Substitutions in a nanobody against a nuclear transport factor 2 family protein

The target was a nuclear transport factor 2 family protein from Pseudomonadota.

Target sequence: MSSELPDCVARYFAADDTTDDRDLAACFSDDVRIHDEGGEHHGTAAALAWWHAARRRYDFHAEPREVQQDADRLTVRAQVTGTFPGSPIMLDHVFTLRGGRIAALAIG

Starting nanobody (VHH), numbered sequentially: QVQLQESGGGLVQPGSSLRLSCAASGFDFDEYRMHWVRQAPGKGPEWVSSIDKGGGDTNYATSVKGRFSISRDNPSKTLYLQMNSLRPEDSAVYYCARGGYFFLLLDLNELKYRGQGTQVTVSS

Modelled complex:
């Protein structure tokens, strides 16, 4: 059964260049935080800008492989492909969920 | 506080081998993907290699694949880079870094969690 991911997470992974920005934004809480080592992207506008910048730079796509949930934290180990060096790579996507939306995302 | 300290660099001839080490402290080392990043004088930083928290998934830049091998020892909180068949173009300061691999690639110049680096110079 391929529905083991919460809807917002499944829609996040399914998004591509044909996805309406409103549909992608709906995956995130208004105060979403995207975490990286260079800083933090806060709010839906910043999350969309981040997603588009990464897509434009690397044409990345992430395919979920393994899921582990612990309370409101969901870890999805996904195969990420793209034009970046080292592709393909297995990355953990750590989601914090709130009210059926992504409140935080860290990829590592 | 997060601390990373690289060692093992040096001046060697082409074709030589070196093993870099990175001692980590101040965080839960075995919960994080770790990276090697290098920067040659006058150039932007370049991602070299990555290893997941369990050590089972390793990845390399095309320029080093087949010559470099990344590993980690979680009990000793140590990251390694075995560099074989060194070339002059491998000359750089090498940094270990903690963090999200994909976001790190978007802004290698603003690495928050990296060490002070260790110099590798490959020259005749």
């Amino acid at each position: 059964m391929s529905s083991e991911l919460p809807d917002c997470v499944a829609r996040y992974f399914a998004a591509d260049d044909t996805t309406d920005d409103r549909d992608l934004a709906a995956c995130f809480s208004d105060d979403v935080r995207i975490h990286d080592e260079g800083g933090e992207h806060h709010g839906t506008a910043a999350a969309l800008a981040w997603w588009h910048a990464a897509r434009r730079r690397y044409d990345f796509h992430a395919e979920p492989r393994e899921v582990q949930q612990d309370a409101d934290r969901l870890t999805v180990r996904a195969q990420v492909t793209g034009t970046f060096p080292g592709s393909p790579i297995m990355l953990d996507h750590v989601f914090t969920l709130r009210g059926g939306r992504i409140a935080a995302l860290a990829i590592g | 506080q997060v601390q990373l300290q690289e060692s093992g660099g040096g001046l060697v001839q082409p074709g030589s081998s070196l093993r870099l080490s990175c001692a980590a402290s101040g965080f839960d080392f075995d919960e994080y993907r770790m990276h090697w990043v290098r920067q040659a004088p006058g150039k932007g930083p370049e991602w070299v290699s990555s290893i997941d928290k369990g050590g089972g998934d390793t990845n390399y830049a095309t320029s080093v694949k087949g010559r470099f091998s990344i590993s980690r020892d979680n009990p000793s909180k140590t990251l390694y880079l075995q560099m074989n068949s060194l070339r002059p173009e491998d000359s750089a300061v090498y940094y270990c870094a903690r963090g999200g691999y994909f976001f790190l690639l978007l802004d290698l110049n603003e690495l928050k969690y990296r060490g002070q680096g260790t110099q590798v110079t490959v020259s005749s």

All structures and changes in binding were predicted computationally, and none was checked by experiment.

In trial 1, R33N and K53E were judged likely to make binding far poorer. R33, in the binder's CDR1, had rested against target I89 and L91 and hydrogen-bonded to the target M90 backbone, while K53 in CDR2 only grazed target D92. The variant could not be placed reliably. Those arginine contacts may have outweighed any repulsion from nearby target R77, although K53E could also have contributed. The starting design remained the current lead.

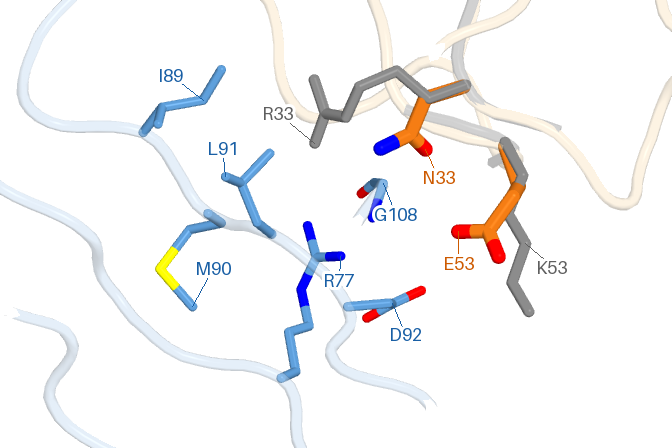
R33N and K53E near target R77, M90 and D92, with old side chains gray, new ones orange and target residues blue. In every panel, a dashed line is a polar contact in that particular model; some don't hold up in repeat predictions, and the text doesn't count them.

For S50D, Y101F and E110R in trial 2, predicted binding fell sharply, and the set was dropped. S50 in CDR2 had brushed target I89; in CDR3, Y101 had leaned on target L91 and E110 had lacked a steady partner. No dependable binding mode emerged, but a carboxylate beside hydrophobic target I89 was one plausible liability.

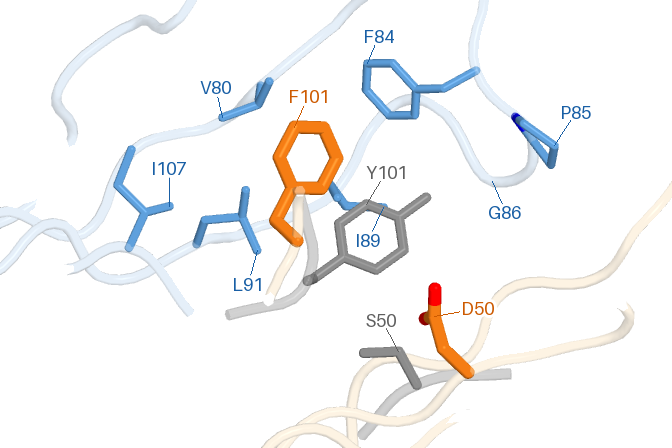
Y101F and S50D with target F84, I89 and L91.

Trial 3 introduced L104G and L106F in CDR3 and was classed as enhancing predicted affinity. L104 had made no steady contact, whereas G104 formed a backbone hydrogen bond to target E37, perhaps helped by glycine's flexibility. F106 only skimmed target Y58 and P85, where leucine had packed against Y58. As the binder shifted, its F102 gained target W50 and A53 and its D57 bonded to the target M90 backbone. Binder R33 moved away from target R77 and, like Y101, lost target L91. This variant became the current lead.

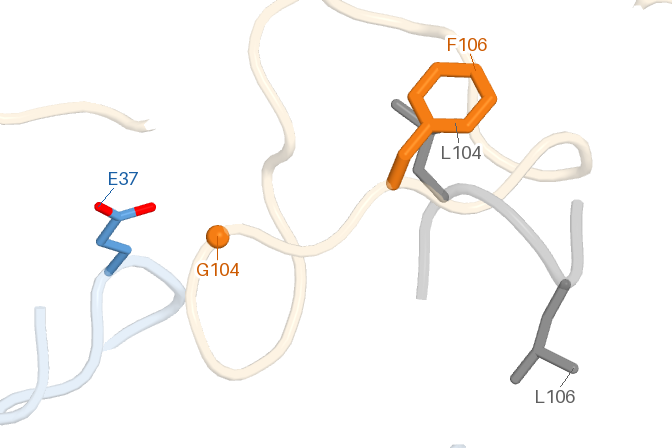
L106F and L104G with target E37.

Following L105T, F106M and E110Y in trial 4, the modelled complex showed impaired binding, leaving the lead unchanged. Binder L105 had nestled against target Y58, F84 and I89, a hydrophobic patch that the smaller, polar threonine did not engage. M106 packed against target Y58, and Y110 found no partner. The repositioned binder gained a salt bridge from K53 to target D92, but its F102 lost target A53 and R57.

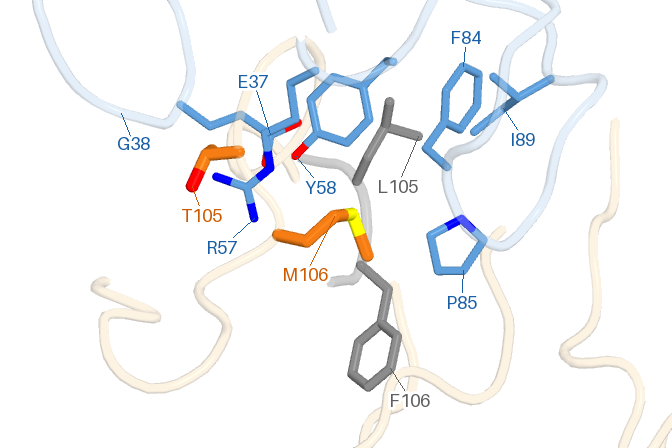
F106M and L105T with target Y58, F84, P85 and I89.

With R33Y, G104N and D107Y in trial 5, binding was expected to be much poorer, and none was kept. In the lead, R33 hydrogen-bonded to target M90, G104 to target E37, and D107 in CDR3 formed a salt bridge with target R57. Disturbing these polar links together may explain why no credible complex was obtained.

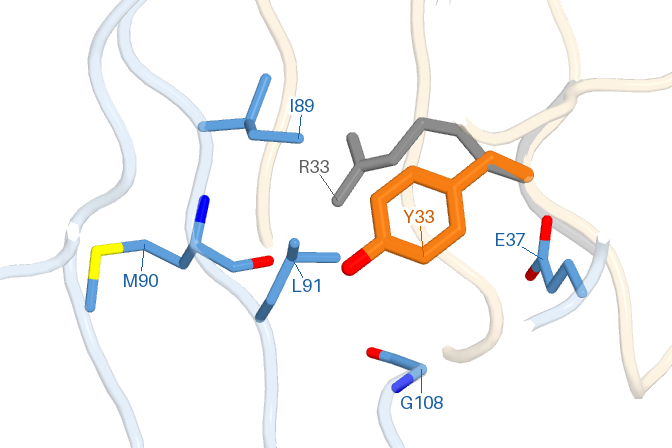
R33Y with target I89, M90 and L91.

For trial 6, G99F and E110D in CDR3, predicted binding went down, so the lead stood. Binder position 99 grazed target E37 as either glycine or phenylalanine, and shortening E110 removed only a marginal contact with target R57. These contacts did not explain the decline.

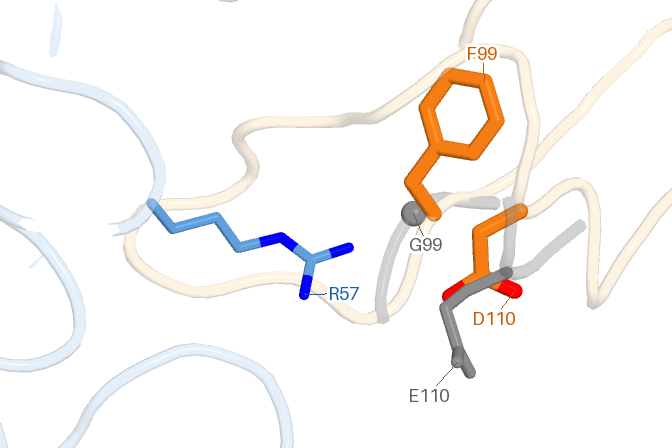
G99F and E110D with target R57.

The trial 7 variant, N59H with L105K, was classed as strongly reducing predicted affinity and was discarded. N59 in CDR2 had hydrogen-bonded to the backbone of target G86 and P88. The variant's placement was uncertain, but histidine may have fitted those bonds poorly, and lysine would have brought a charge into the patch formed by target Y58, F84 and I89.

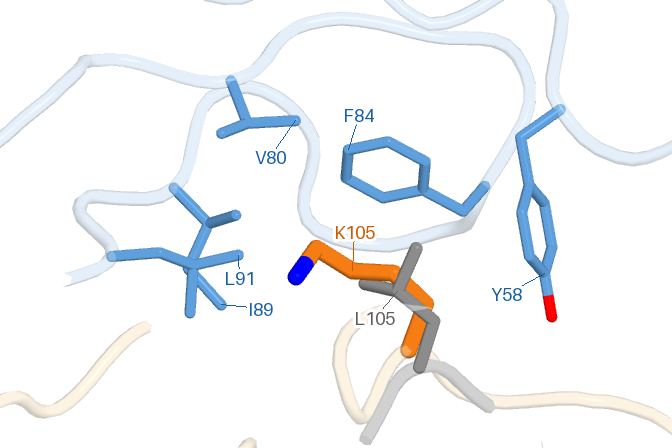
L105K with target Y58, F84 and I89.

After F103M and L105Y in trial 8, modelled binding was severely impaired, and the lead was retained. Binder F103 had made a backbone hydrogen bond to target D36 and filled a pocket lined by target W50, A54, F60, L91 and I107. In the altered pose, M103 merely brushed target R57 and Y58, Y105 had no steady contact, and the salt bridge to target R57 broke. Losing both hydrophobic anchors probably unseated CDR3.

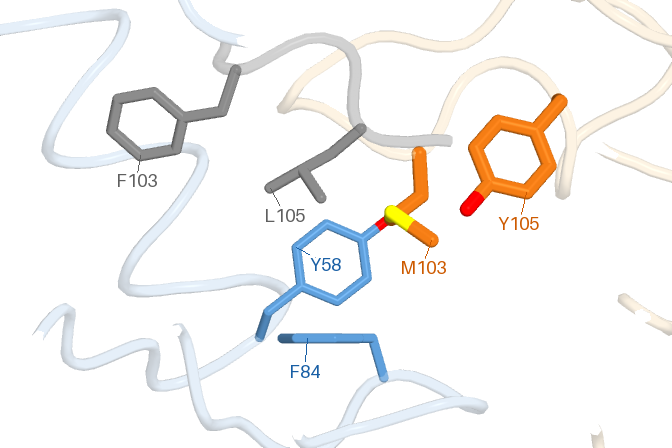
F103M and L105Y with target Y58 and F84.

In trial 9, Y32H, Y101T and E110D were predicted to make binding better. Y32 in CDR1 had lain against target E37; histidine kept that contact and added a hydrogen bond, a suitable interaction for an acidic partner. Binder position 101 touched the target only lightly before and after, and D110 made no steady contact. The new bond was a plausible source of the gain, though it was not tested alone. All three substitutions entered the current lead.

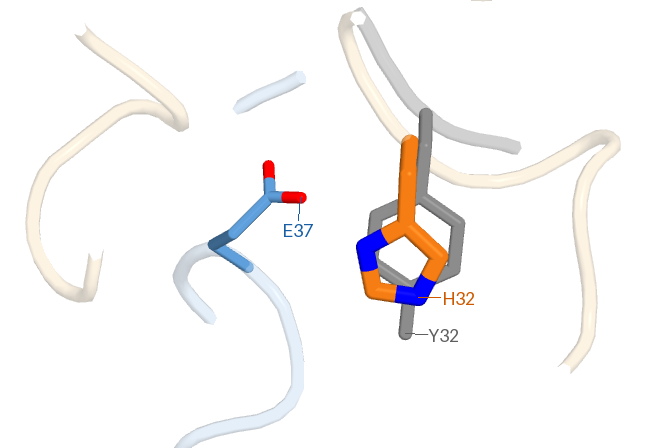
Y32H with target E37.

For K53T, F103H and F106L in trial 10, computed binding decreased, and the set was not adopted. H103 stayed in the pocket and added a hydrogen bond to target D36, but lost target A54. T53 and L106 kept only faint contact with target G108 and P85, respectively, and binder N59 lost its bonds to the target backbone. The added polar bond apparently did not offset these losses.

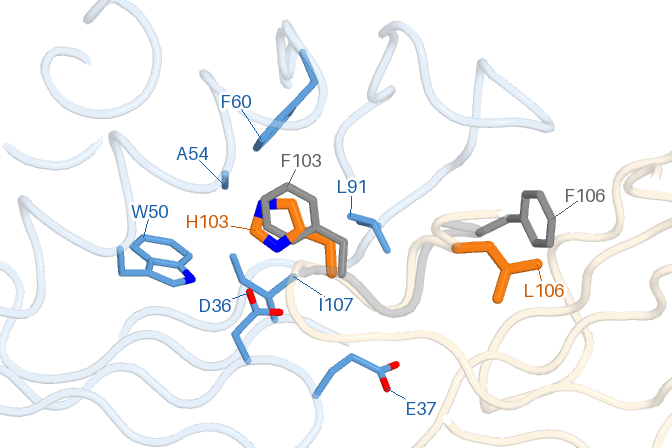
F103H and F106L with target D36, W50, F60 and L91.

Trial 11 combined T101N, L105W and D107M and was rated as greatly reducing predicted affinity. The bulky W105 retained target I89 but lost Y58 and F84, suggesting a poor fit to that patch. M107 lay against target R57 and Y58 but, being uncharged, could not preserve the salt bridge. Binder N101 remained peripheral. The lead was unchanged.

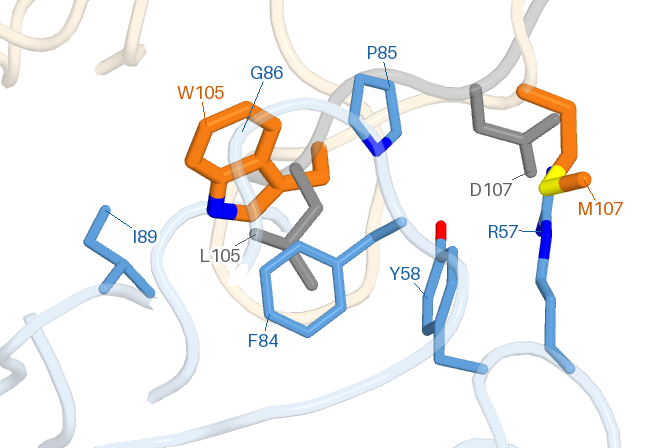
L105W and D107M with target R57, Y58, F84 and I89.

Following G104Y and L105Q in trial 12, the modelled complex bound far more weakly, and neither was kept. The binder moved, neither new residue held a steady contact, and its H32 no longer packed against target E37. Glutamine probably suited the hydrophobic patch poorly, while tyrosine may have hindered a loop shape that glycine allowed.

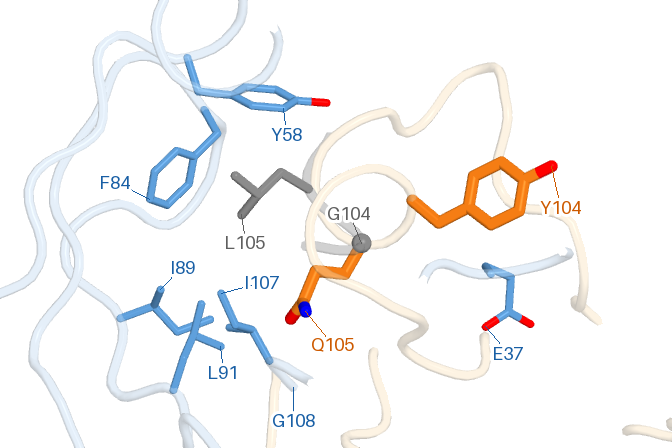
L105Q and G104Y with target E37, Y58, F84 and I89.

With E31Q and G99F in trial 13, binding was expected to be better. E31 in CDR1 had grazed target E37; Q31 had no steady contact, and F99 only skimmed that glutamate. Elsewhere, binder R98 gained a salt bridge to target E37, T101 packed against target Y58 and N59 against target G86, while F103 lost target A54. Removing a negative charge near target E37 may have helped. Both G99F and E110D had now appeared in improved variants despite their joint decline in trial 6, suggesting that context mattered. This variant became the current lead.

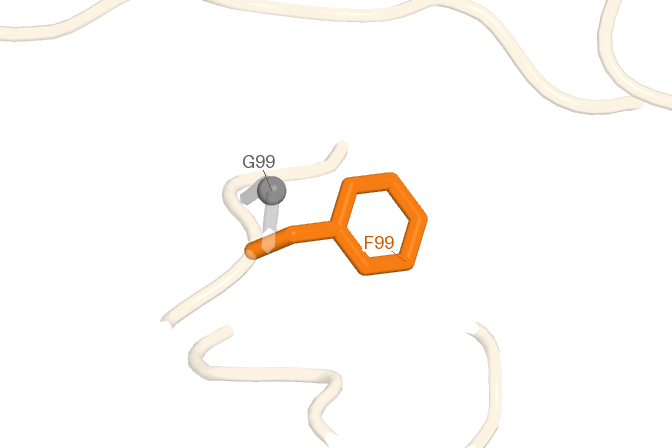
G99F, with no target residue near enough to be drawn.

For T101R, L105F and D107E in trial 14, predicted binding dropped steeply, and the lead stood. R101 lost the threonine's contact with target Y58, and F105 exchanged target Y58 for I89 while keeping F84. E107 preserved the salt bridge to target R57 and added a hydrogen bond to target Y58. However, binder K53 lost target G108 and N59 lost target G86, so the larger CDR3 side chains may have disturbed the seating of CDR2.

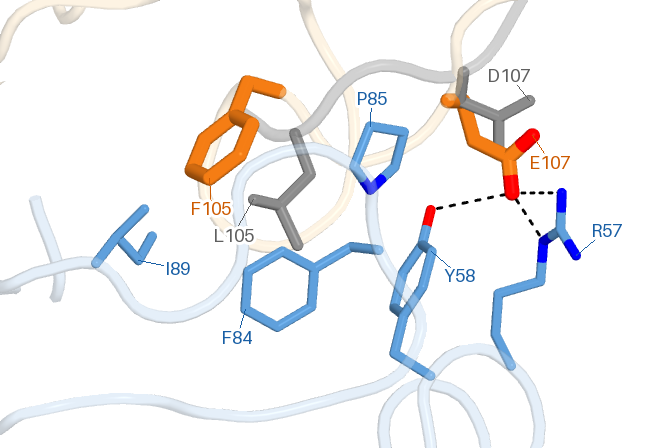
L105F and D107E with target R57, Y58, F84 and I89.

The trial 15 variant, carrying F99H, G104H and D107Q, was classed as strongly affinity-reducing in the prediction and was set aside. Binder F99 and G104 had both lightly touched target E37. No reliable pose was found, but neutralizing the partner of target R57 and crowding the glycine position were both possible causes.

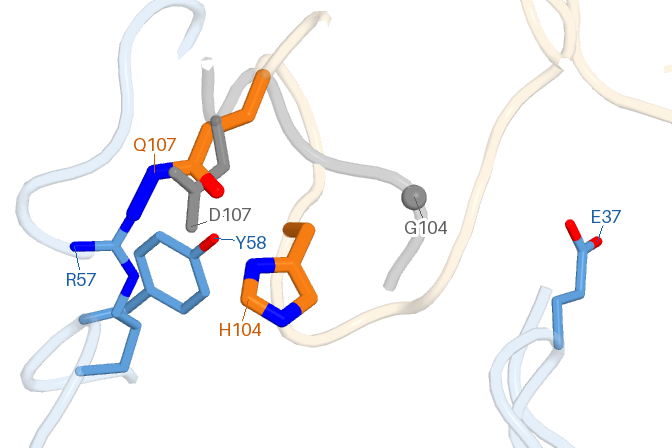
D107Q and G104H with target E37, R57 and Y58.

After D57M and D107L in trial 16, computed binding was heavily impaired, leaving the lead in place. D57 in CDR2 had rested on target I89 and M90 and hydrogen-bonded to the latter's backbone, while binder D107 had paired with target R57. The variant's orientation was unresolved, possibly because hydrophobic replacements weakened polar links on both sides of the site.

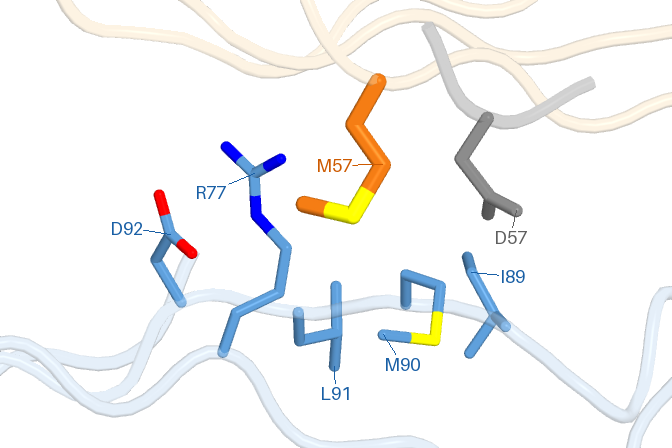
D57M with target R77, I89 and M90.

In trial 17, D57M, F102R and L105I were judged likely to make binding far poorer, and were not retained. Binder F102 had lain along the target helix bearing W50, A53, A54, R57 and Y58. Arginine would have replaced that aromatic surface with a positive charge close to target R57. Without a trustworthy pose, its effect could not be separated from those of D57M and the differently branched I105.

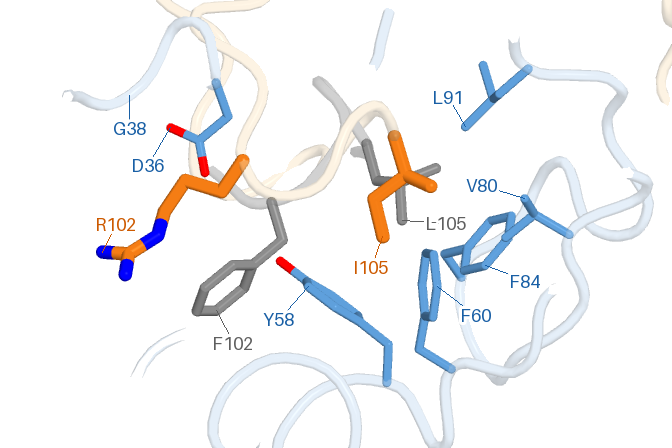
F102R and L105I with target Y58, F60 and F84.

For R98S and D107W in trial 18, predicted binding fell far below that of the lead, which was kept. Binder R98 and D107 had formed salt bridges with target E37 and R57, respectively. Neither replacement carried a charge, which may explain why the binder could no longer be positioned with confidence.

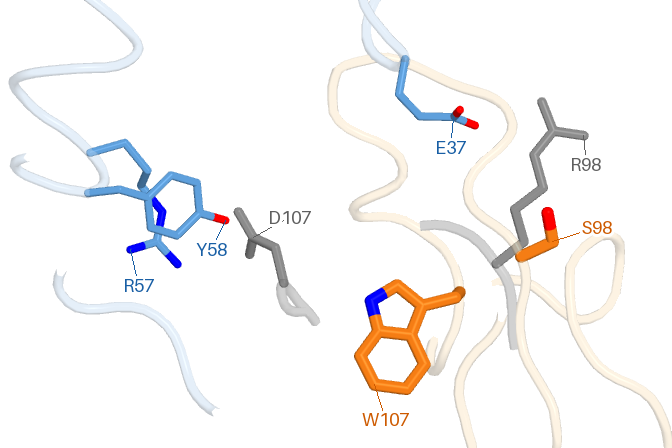
D107W and R98S with target E37, R57 and Y58.

The best design was that of trial 13, carrying E31Q, Y32H, G99F, Y101T, L104G, L106F and E110D. Its interface was confidently modelled, and it was predicted to bind far better than the starting nanobody.

Final sequence: QVQLQESGGGLVQPGSSLRLSCAASGFDFDQHRMHWVRQAPGKGPEWVSSIDKGGGDTNYATSVKGRFSISRDNPSKTLYLQMNSLRPEDSAVYYCARFGTFFGLFDLNDLKYRGQGTQVTVSS

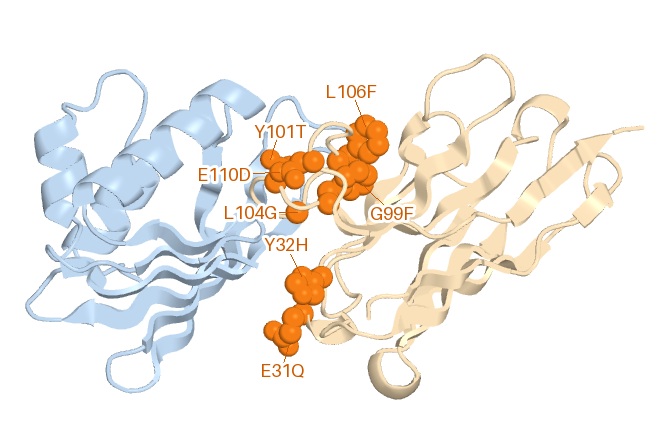
The final complex, with the target pale blue, the binder pale orange and side chains differing from the start as orange spheres.

Overall, the predictions favored a hydrophobic CDR3 core: binder F102 along the target helix, F103 against target F60, L91 and I107, and L105 against target Y58 and F84, accompanied by glycine at 104 and phenylalanine at 106. Around it, they favored complementary polar groups, with binder H32 and R98 facing target E37, D107 facing target R57, and D52 facing target R77. Binder R33, D57 and N59 supplied hydrogen bonds to the target backbone at G86, P88 and M90.

The predictions disfavored every variant that replaced binder L105 or D107, even conservatively, although those substitutions always came with others. They also argued against adding bulk at binder position 104, placing charges on the target's hydrophobic surfaces, and gaining a local contact at the cost of CDR2's hydrogen bonds to the target backbone.